Client: The target is an RNA polymerase sigma factor from Bacillales.

Target sequence: MSDHYSIRFQKVYEEYSDKVYGYLLLLTGKKEVAEDLTQETFLRVYKHIHQFNGDSQIFTWIVKIARNVAIDHLRRRRRLRFFSLDKYVIESCQPSPVEIIVKGEKTSLLYKGIKSLKLNYQEVLILRKIKEFSIKETALILGWSESKVKITTSRAMAALKKELKRRGEIIEEII

Starting minibinder sequence: LNWKDMRWVQFIALQVGIRLLKGQRKKAIKYLEEQRAKLSPDKREEMKSKTLRRAAKIYRQLQ

The two are predicted to dock like this:
């Protein structure tokens, strides 16, 4: 009886574990963190896969779980700091995306620009522009309305363009 | 260990931990040894060790 859920889970893990790891690596910027959060993600997938009813694509559902796991992790780190120290540490402690998986120099610089933005902008740009989720899928993953996804994507792109100009980078080719 | 190795460790640890939660200690051990036998010899000890530590953590978390 539990065997068909075990087979289903195994297929899901085989198909999506690399993609989930890649997403978590982009969002957290640290290899060891992304590995641990991938494990937590698939533990939750295992526990809840029998409740998945097909209202969305299964990958969208898994990424929603992965996002929630990552946000919980990031919130725990932030709670350990004072108000002004949190601002200082966030601005000065960006992870290096070059050491992780980024191959091209332009891709590395673009990713650094994204990671310098506030978290909501990072999330929507990673999902919409890097992972190419639809507006509807992004809304499901983030727990936002579709209108909020559209507006925040537009604002995040403007903020990214400003940040890349501040760094002396060329962004117009990426539009 | 690279992500591919850790992917294996994480999946096998979950499967071992689930068997332990069901009280299936002998099946858990058999499953682990069957999967371990598929590994290249130079990685077997480290990957088995990491798998057991993670399986124990899963067992404690879900008990």
């Amino acid at each position: 009886m539990s065997d068909h859920y075990s087979i289903r889970f195994q297929k899901v893990y085989e198909e999506y574990s690399d993609k989930v790891y890649g997403y978590l690596l982009l969002l957290t910027g640290k290899k060891e963190v992304a590995e641990d959060l991938t494990q937590e993600t698939f533990l939750r997938v295992y526990k809840h896969i029998h409740q998945f009813n097909g209202d969305s694509q299964i990958f969208t559902w898994i990424v929603k779980i992965a996002r929630n796991v990552a946000i919980d992790h990031l919130r725990r780190r932030r709670r350990l700091r004072f108000f002004s120290l949190d601002k200082y540490v966030i601005e000065s402690c960006q992870p290096s995306p070059v050491e992780i998986i980024v191959k091209g120099e332009k891709t590395s610089l673009l990713y650094k620009g994204i990671k310098s933005l506030k978290l909501n902008y990072q999330e929507v740009l990673i999902l919409r522009k890097i992972k190419e989720f639809s507006i509807k899928e992004t809304a499901l993953i983030l727990g936002w309305s579709e209108s909020k996804v559209k507006i925040t994507t537009s604002r995040a792109m403007a903020a990214l363009k400003k940040e890349l100009k501040r760094r002396g980078e060329i962004i117009e080719e990426i539009i | 260990l690279n992500w591919k190795d850790m992917r294996w460790v994480q999946f096998i640890a979950l499967q071992v931990g689930i068997r332990l939660l069901k009280g299936q200690r002998k099946k858990a051990i058999k499953y682990l040894e069957e999967q371990r036998a598929k590994l290249s010899p130079d990685k077997r000890e480290e990957m088995k060790s990491k798998t057991l530590r993670r399986a124990a953590k899963i067992y404690r978390q879900l008990q």

All structures and binding effects discussed here are computed, not measured.

The first variant changes binder lysine 22 to isoleucine. Lys22, in helix 1, only grazes target Ser2. What happens?

Consultant: The change is predicted to be deleterious, so the starting design remains the incumbent. No reliable pose emerges, and so faint a contact hardly explains the loss.

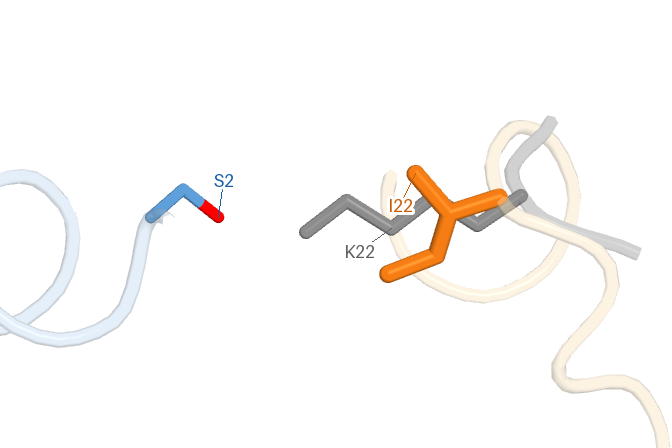
Binder lysine 22 to isoleucine near target Ser2, with the old side chain gray, the new one orange and the target blue. In every panel, a dashed line is a polar contact in that particular model; the discussion ignores those that don't recur across predictions.

Client: What about phenylalanine 11 to tryptophan with lysine 57 to tyrosine? Phe11, in helix 1, rests against target Phe9, Gln10 and Tyr13; Lys57, in helix 3, has no lasting target contact.

Consultant: This variant is more likely to bind, by the model, and becomes the incumbent. Trp11 keeps the same partners, while Tyr57 lies against target Glu40 and hydrogen-bonds to it. A broader ring or the added bond may help, but neither is isolated here.

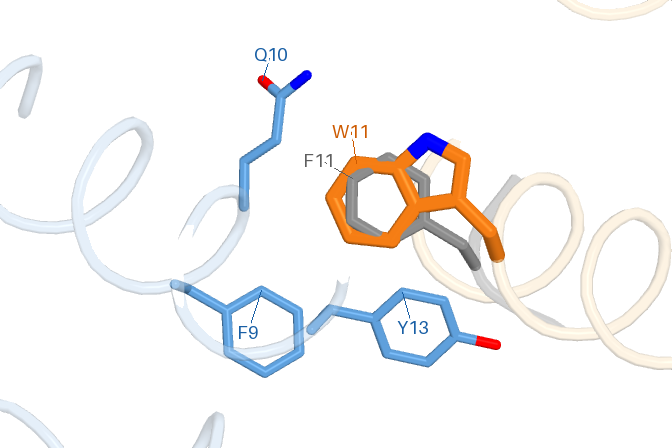
Binder phenylalanine 11 to tryptophan, with target Phe9, Gln10 and Tyr13.

Client: And glutamine 10 to lysine with leucine 62 to methionine? Binder Gln10, in helix 1, hydrogen-bonds to the target's Glu35 backbone and touches its Gln39. Leu62, in helix 3, meets target Leu43, Tyr46 and Lys47.

Consultant: The pair is predicted to be strongly deleterious and is dropped. The binder cannot be placed with confidence. Burying a charge at position 10 may be costly, though the methionine could also be responsible.

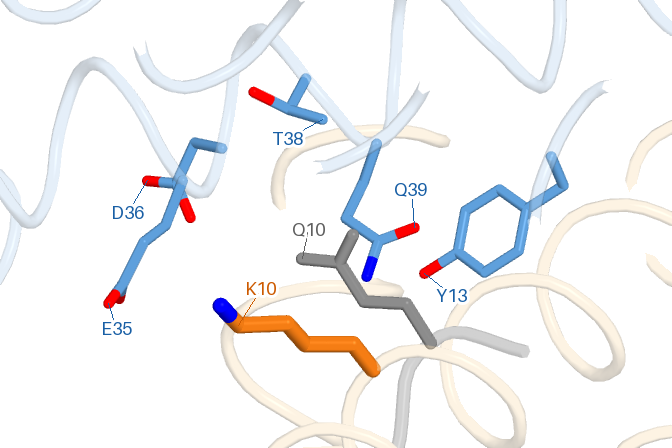
Binder glutamine 10 to lysine, with target Tyr13, Glu35 and Gln39.

Client: How does leucine 21 to alanine fare? This helix 1 residue makes no consistent contact with the target.

Consultant: By the model, the variant is far more likely to bind, and it takes over as incumbent. Ala21 makes no consistent contact either, though binder Leu14 now reaches target Tyr13. The smaller, helix-friendly residue may let the binder settle differently, but the contacts leave the size of the gain unexplained.

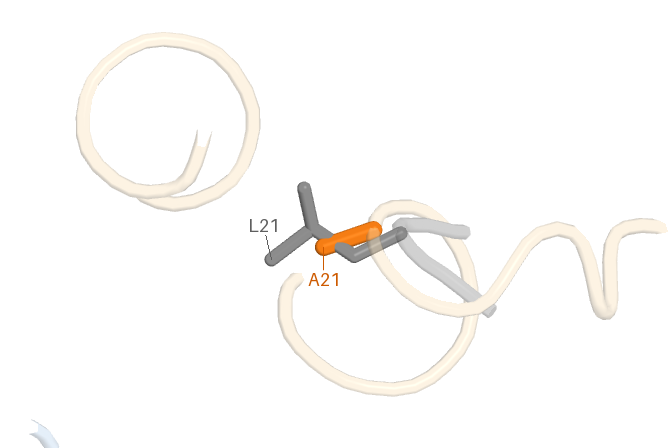
Binder leucine 21 to alanine, with no target residue close enough to draw.

Client: Next come leucine 1 to phenylalanine and arginine 7 to proline, or would you take the helix contacts at 18 and 58 first? That variant changes isoleucine 18 to methionine and isoleucine 58 to asparagine. Ile18, in helix 1, leans on target Tyr46, and Ile58, in helix 3, on target Gln39.

Consultant: The variant at 18 and 58 comes first. It is much less likely to bind, by the model, so the incumbent stays. Met18 still meets target Tyr46, while Asn58 hydrogen-bonds to target Gln39 and touches Leu43 there. Asparagine's polarity and poor fit to helices may outweigh that bond, though the two changes cannot be separated.

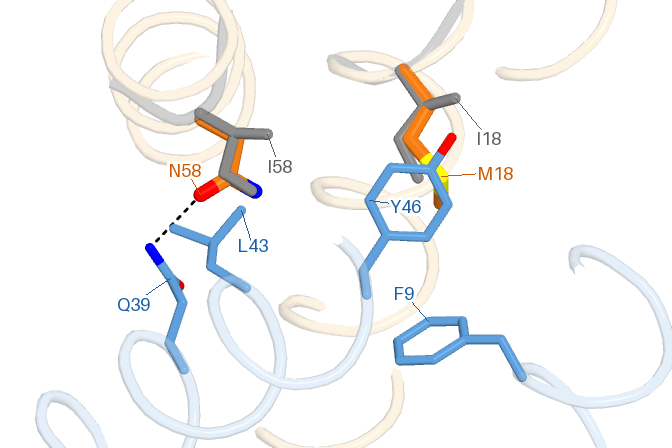
Binder isoleucine 58 to asparagine and isoleucine 18 to methionine, with target Phe9, Gln39, Leu43 and Tyr46.

Client: Then leucine 1 to phenylalanine with arginine 7 to proline? Leu1, in the opening loop, bonds through its backbone to target Lys31. Arg7, in helix 1, hydrogen-bonds with target Tyr13, Glu14 and Ser17 and forms a salt bridge with target Asp18.

Consultant: These changes are predicted to be severely deleterious and are left behind. No dependable pose results. Proline lacks a backbone amide hydrogen and plausibly disrupts the helix, although Phe1 may contribute.

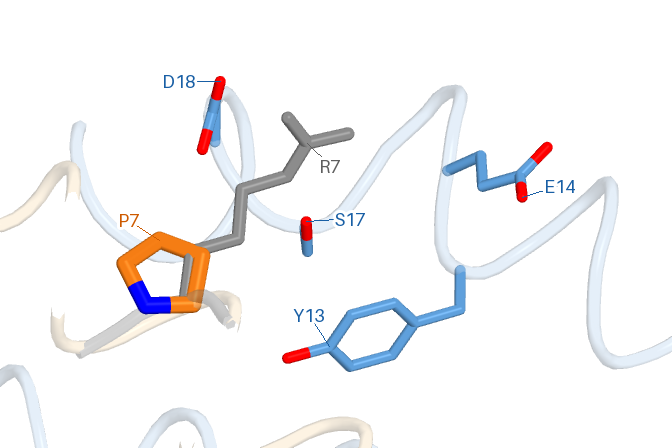
Binder arginine 7 to proline, with target Tyr13, Glu14, Ser17 and Asp18.

Client: What of lysine 22 to glutamine with arginine 54 to alanine? Lys22 now brushes target Tyr46. Arg54, in helix 3, makes a salt bridge to target Asp36 and a hydrogen bond to target Gln39.

Consultant: The prediction is roughly neutral, leaving the incumbent in place. Gln22 still brushes target Tyr46, and Ala54 trades the polar bonds for contact with target Phe83. The salt bridge appears dispensable.

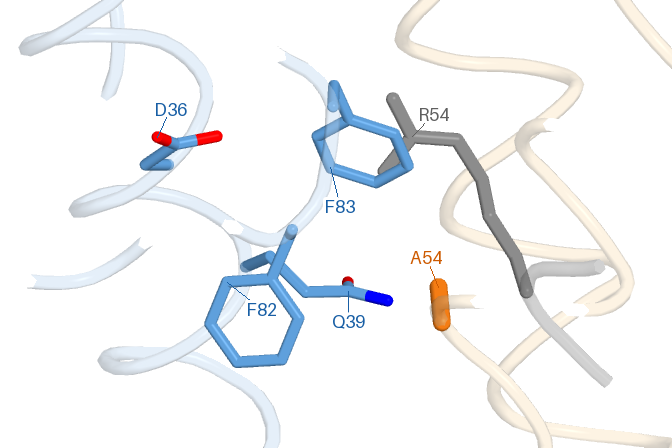
Binder arginine 54 to alanine, with target Asp36, Gln39, Phe82 and Phe83.

Client: And serine 40 to proline, in a binder loop with no stable target contact?

Consultant: It is about as likely to bind, by the model, and is not kept. Pro40 also stays off the target, and the loop presumably accommodates its rigidity.

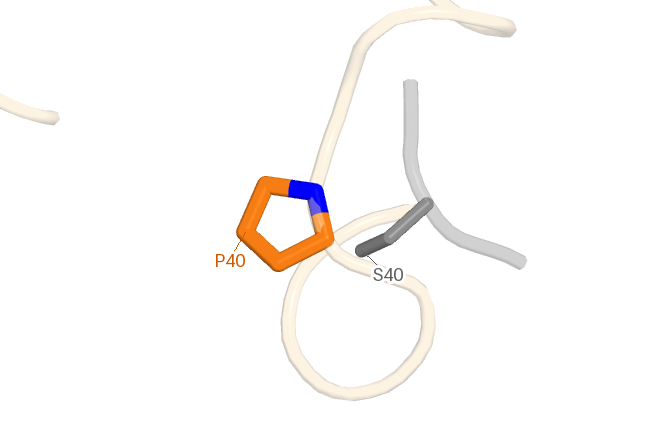
Binder serine 40 to proline, with no target residue close enough to draw.

Client: How about asparagine 2 to aspartate? This loop residue skims target Lys31.

Consultant: That is predicted to be neutral, so Asn2 stays. Asp2 also only skims the lysine, probably too loosely for the opposite charges to matter.

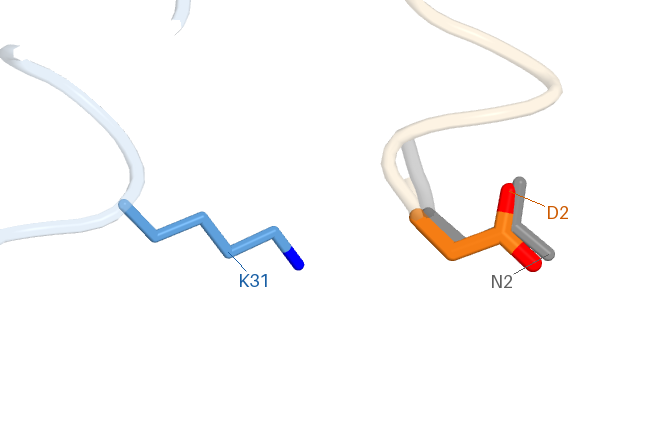
Binder asparagine 2 to aspartate, with target Lys31.

Client: What about glutamine 10 to isoleucine? The glutamine still bonds to the target's Glu35 backbone and touches its Gln39.

Consultant: The change is predicted to be beneficial and joins the incumbent. Ile10 nestles against target Tyr13, Glu35 and Gln39. Nonpolar contact with the ring and the carbon portions of those polar residues seems worth more than the lost hydrogen bond.

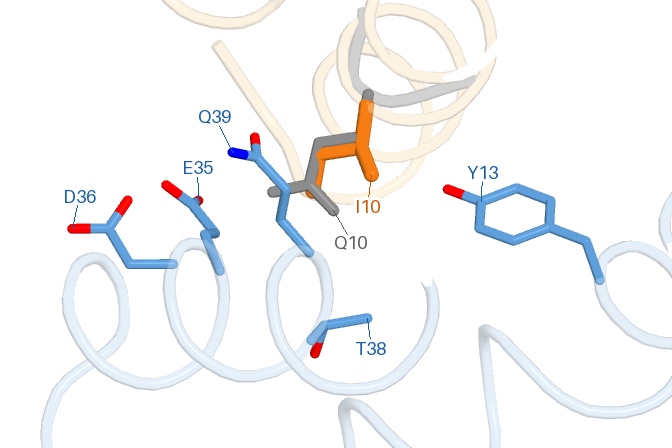
Binder glutamine 10 to isoleucine, with target Tyr13, Glu35 and Gln39.

Client: And methionine 6 to tyrosine with leucine 62 to tyrosine? Met6, in helix 1, lies against target Glu35; Leu62 meets target Leu43, Tyr46 and Lys47.

Consultant: By the model, this variant is less likely to bind, and the incumbent holds. Tyr6 keeps target Glu35, but Tyr62 retains only target Tyr46 and Lys47, and binder Tyr57 loses its bond to target Glu40. The bulkier ring may displace helix 3, though Tyr6 could share the blame.

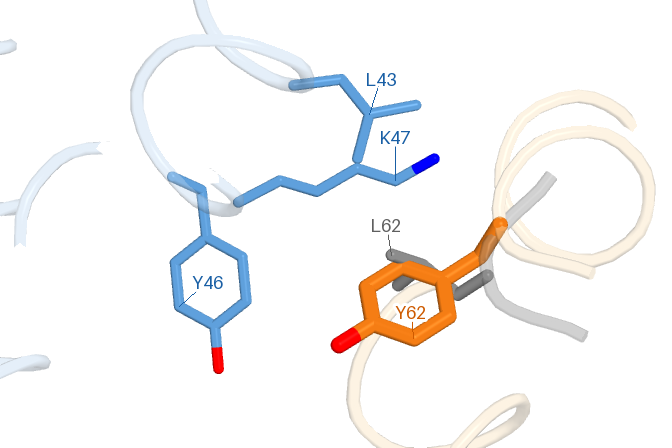
Binder leucine 62 to tyrosine, with target Leu43, Tyr46 and Lys47.

Client: What does arginine 7 to glutamine do? Arg7 engages target Tyr13, Glu14, Ser17 and Asp18.

Consultant: Its predicted effect is neutral, and Arg7 is retained. Gln7 keeps the backbone bond to target Tyr13 and hydrogen-bonds to target Ser17 and Asp18, suggesting that the positive charge is optional.

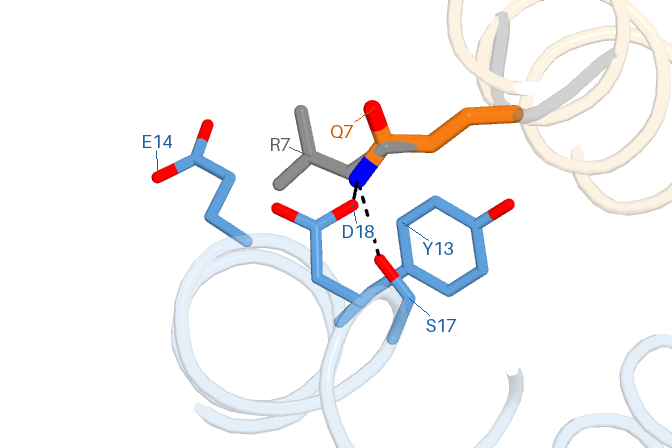
Binder arginine 7 to glutamine, with target Tyr13, Glu14, Ser17 and Asp18.

Client: And methionine 6 to isoleucine, where Met6 rests on target Glu35?

Consultant: Binding is about equally likely, by the model, so the incumbent stands. Ile6 keeps that contact, although binder Ile10 loses its own with Glu35. Either nonpolar side chain seems adequate.

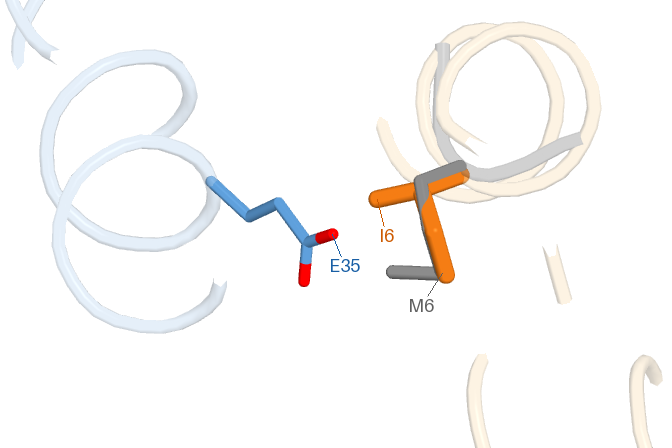
Binder methionine 6 to isoleucine, with target Glu35.

Client: How about methionine 6 to arginine with leucine 14 to glycine? Met6 touches target Glu35, while Leu14, in helix 1, sits among target Tyr13, Phe42 and Leu43.

Consultant: The combination is predicted to be highly deleterious and is discarded. Arg6 gains a salt bridge to target Glu35, but Gly14 has no steady partner. Glycine probably leaves a hydrophobic patch unfilled and loosens the helix, though neither change appears alone.

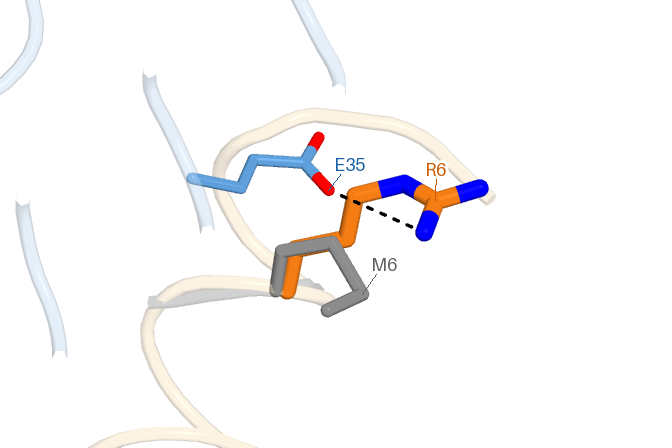
Binder methionine 6 to arginine, with target Glu35.

Client: What about arginine 7 to tyrosine with arginine 54 to tyrosine? These arginines form salt bridges to target Asp18 and Asp36, respectively.

Consultant: Together they are predicted to be neutral, and neither is adopted. Tyr7 lies against target Tyr13 and Ser17, keeping its backbone bond. Tyr54 hydrogen-bonds to target Asp36 and touches target Gln39. These contacts may offset the lost salt bridges.

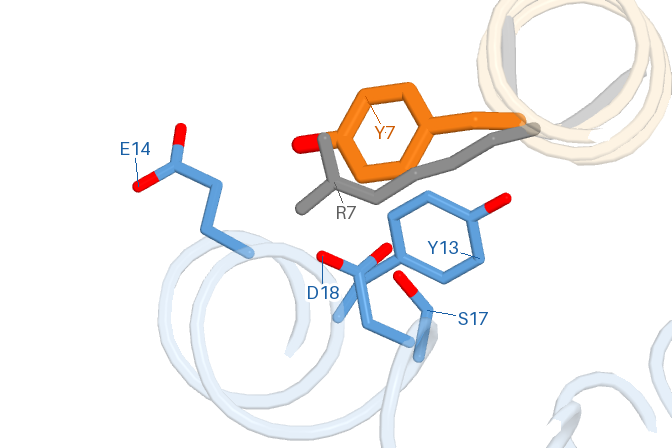
Binder arginine 7 to tyrosine, with target Tyr13, Glu14, Ser17 and Asp18.

Client: And isoleucine 18 to arginine, where Ile18 leans on target Tyr46?

Consultant: The model finds it about as likely to bind, so Ile18 remains. Arg18 preserves that contact and adds a hydrogen bond to target Ser6. Its long carbon stem may stand in for isoleucine.

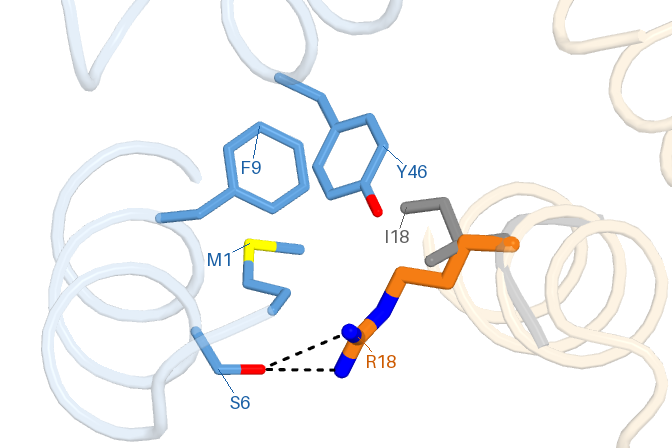
Binder isoleucine 18 to arginine, with target Met1, Ser6, Phe9 and Tyr46.

Client: What happens with tryptophan 11 to phenylalanine? Trp11 covers target Phe9, Gln10 and Tyr13.

Consultant: The reversal is predicted to be neutral, and the incumbent keeps Trp11. Phe11 holds target Gln10 and Tyr13, while binder Leu14 picks up target Phe9. This hints that Tyr57 matters more in the earlier pair, yet its bond to target Glu40 disappears here without clear cost.

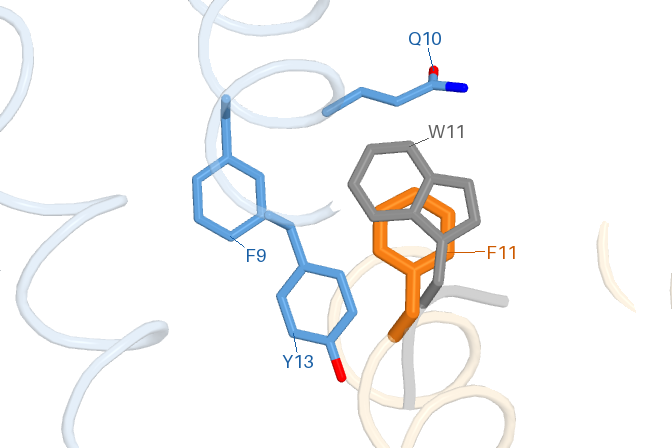
Binder tryptophan 11 to phenylalanine, with target Phe9, Gln10 and Tyr13.

Client: And arginine 7 to asparagine, at the position facing target Tyr13, Glu14, Ser17 and Asp18?

Consultant: A neutral prediction leaves the incumbent unchanged. Asn7 hydrogen-bonds to target Tyr13, Ser17 and Asp18, so a short polar side chain apparently suffices.

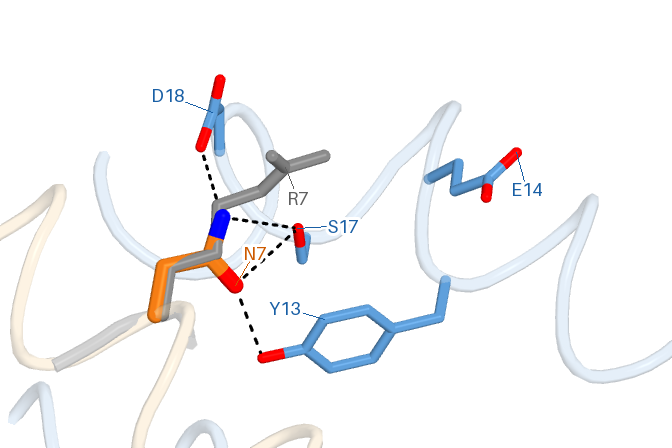
Binder arginine 7 to asparagine, with target Tyr13, Glu14, Ser17 and Asp18.

Client: How does isoleucine 18 to proline fare? Ile18 still rests on target Tyr46.

Consultant: The variant is far less likely to bind, by the model, and is set aside. Pro18 loses steady contact, the pose shifts, and binder Leu62 also parts from target Tyr46. Proline probably distorts helix 1.

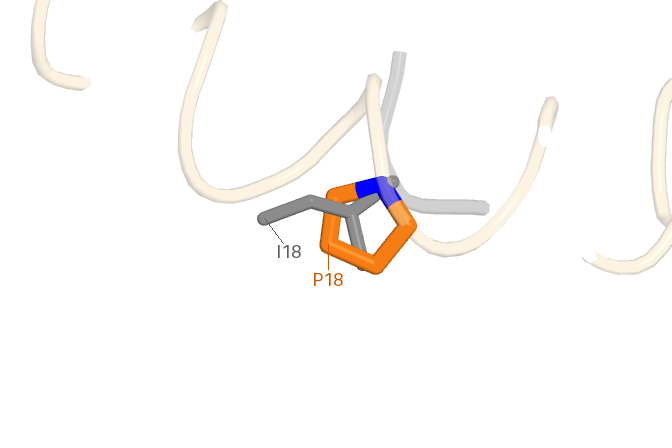
Binder isoleucine 18 to proline, with the old binder laid onto the new pose and no target residue close enough to draw.

Client: Which design is best overall?

Consultant: It carries glutamine 10 to isoleucine, phenylalanine 11 to tryptophan, leucine 21 to alanine and lysine 57 to tyrosine. By the model, it is far more likely to bind than the start, and its interface is confidently predicted.

Final sequence: LNWKDMRWVIWIALQVGIRLAKGQRKKAIKYLEEQRAKLSPDKREEMKSKTLRRAAYIYRQLQ

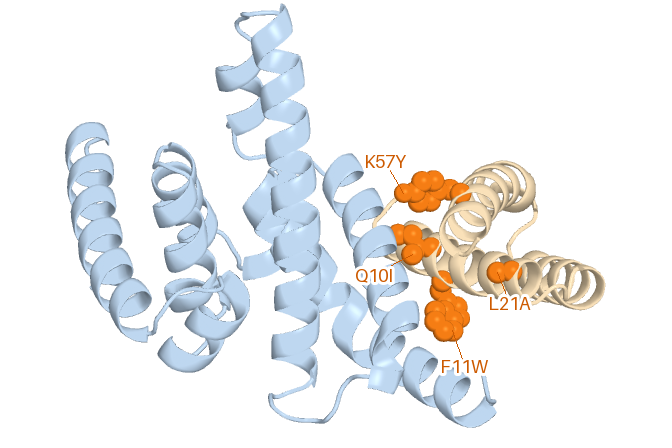
The final complex, with the target pale blue, the binder pale orange and side chains that differ from the start as orange spheres.

Client: What does this target want from a binder?

Consultant: The predictions favor a largely nonpolar face on helix 1: isoleucine at 10 against target Tyr13, Glu35 and Gln39, an aromatic ring at 11, and probably leucine at 14 against target Tyr13, Phe42 and Leu43. Binder Trp3 also sits in the interface, though no variant tests it. Position 18 accepts isoleucine or arginine against target Tyr46. Alanine is strongly preferred to leucine at 21, and lysine is preferred to isoleucine at 22.

On helix 3, the predictions favor Tyr57 near target Glu40, with aliphatic residues at 58 and 62, although that evidence comes from paired changes. The salt bridges from binder positions 7 and 54 look replaceable. The predictions argue against proline in helix 1 and, less certainly, against lysine at 10, glycine at 14, asparagine at 58 and tyrosine at 62.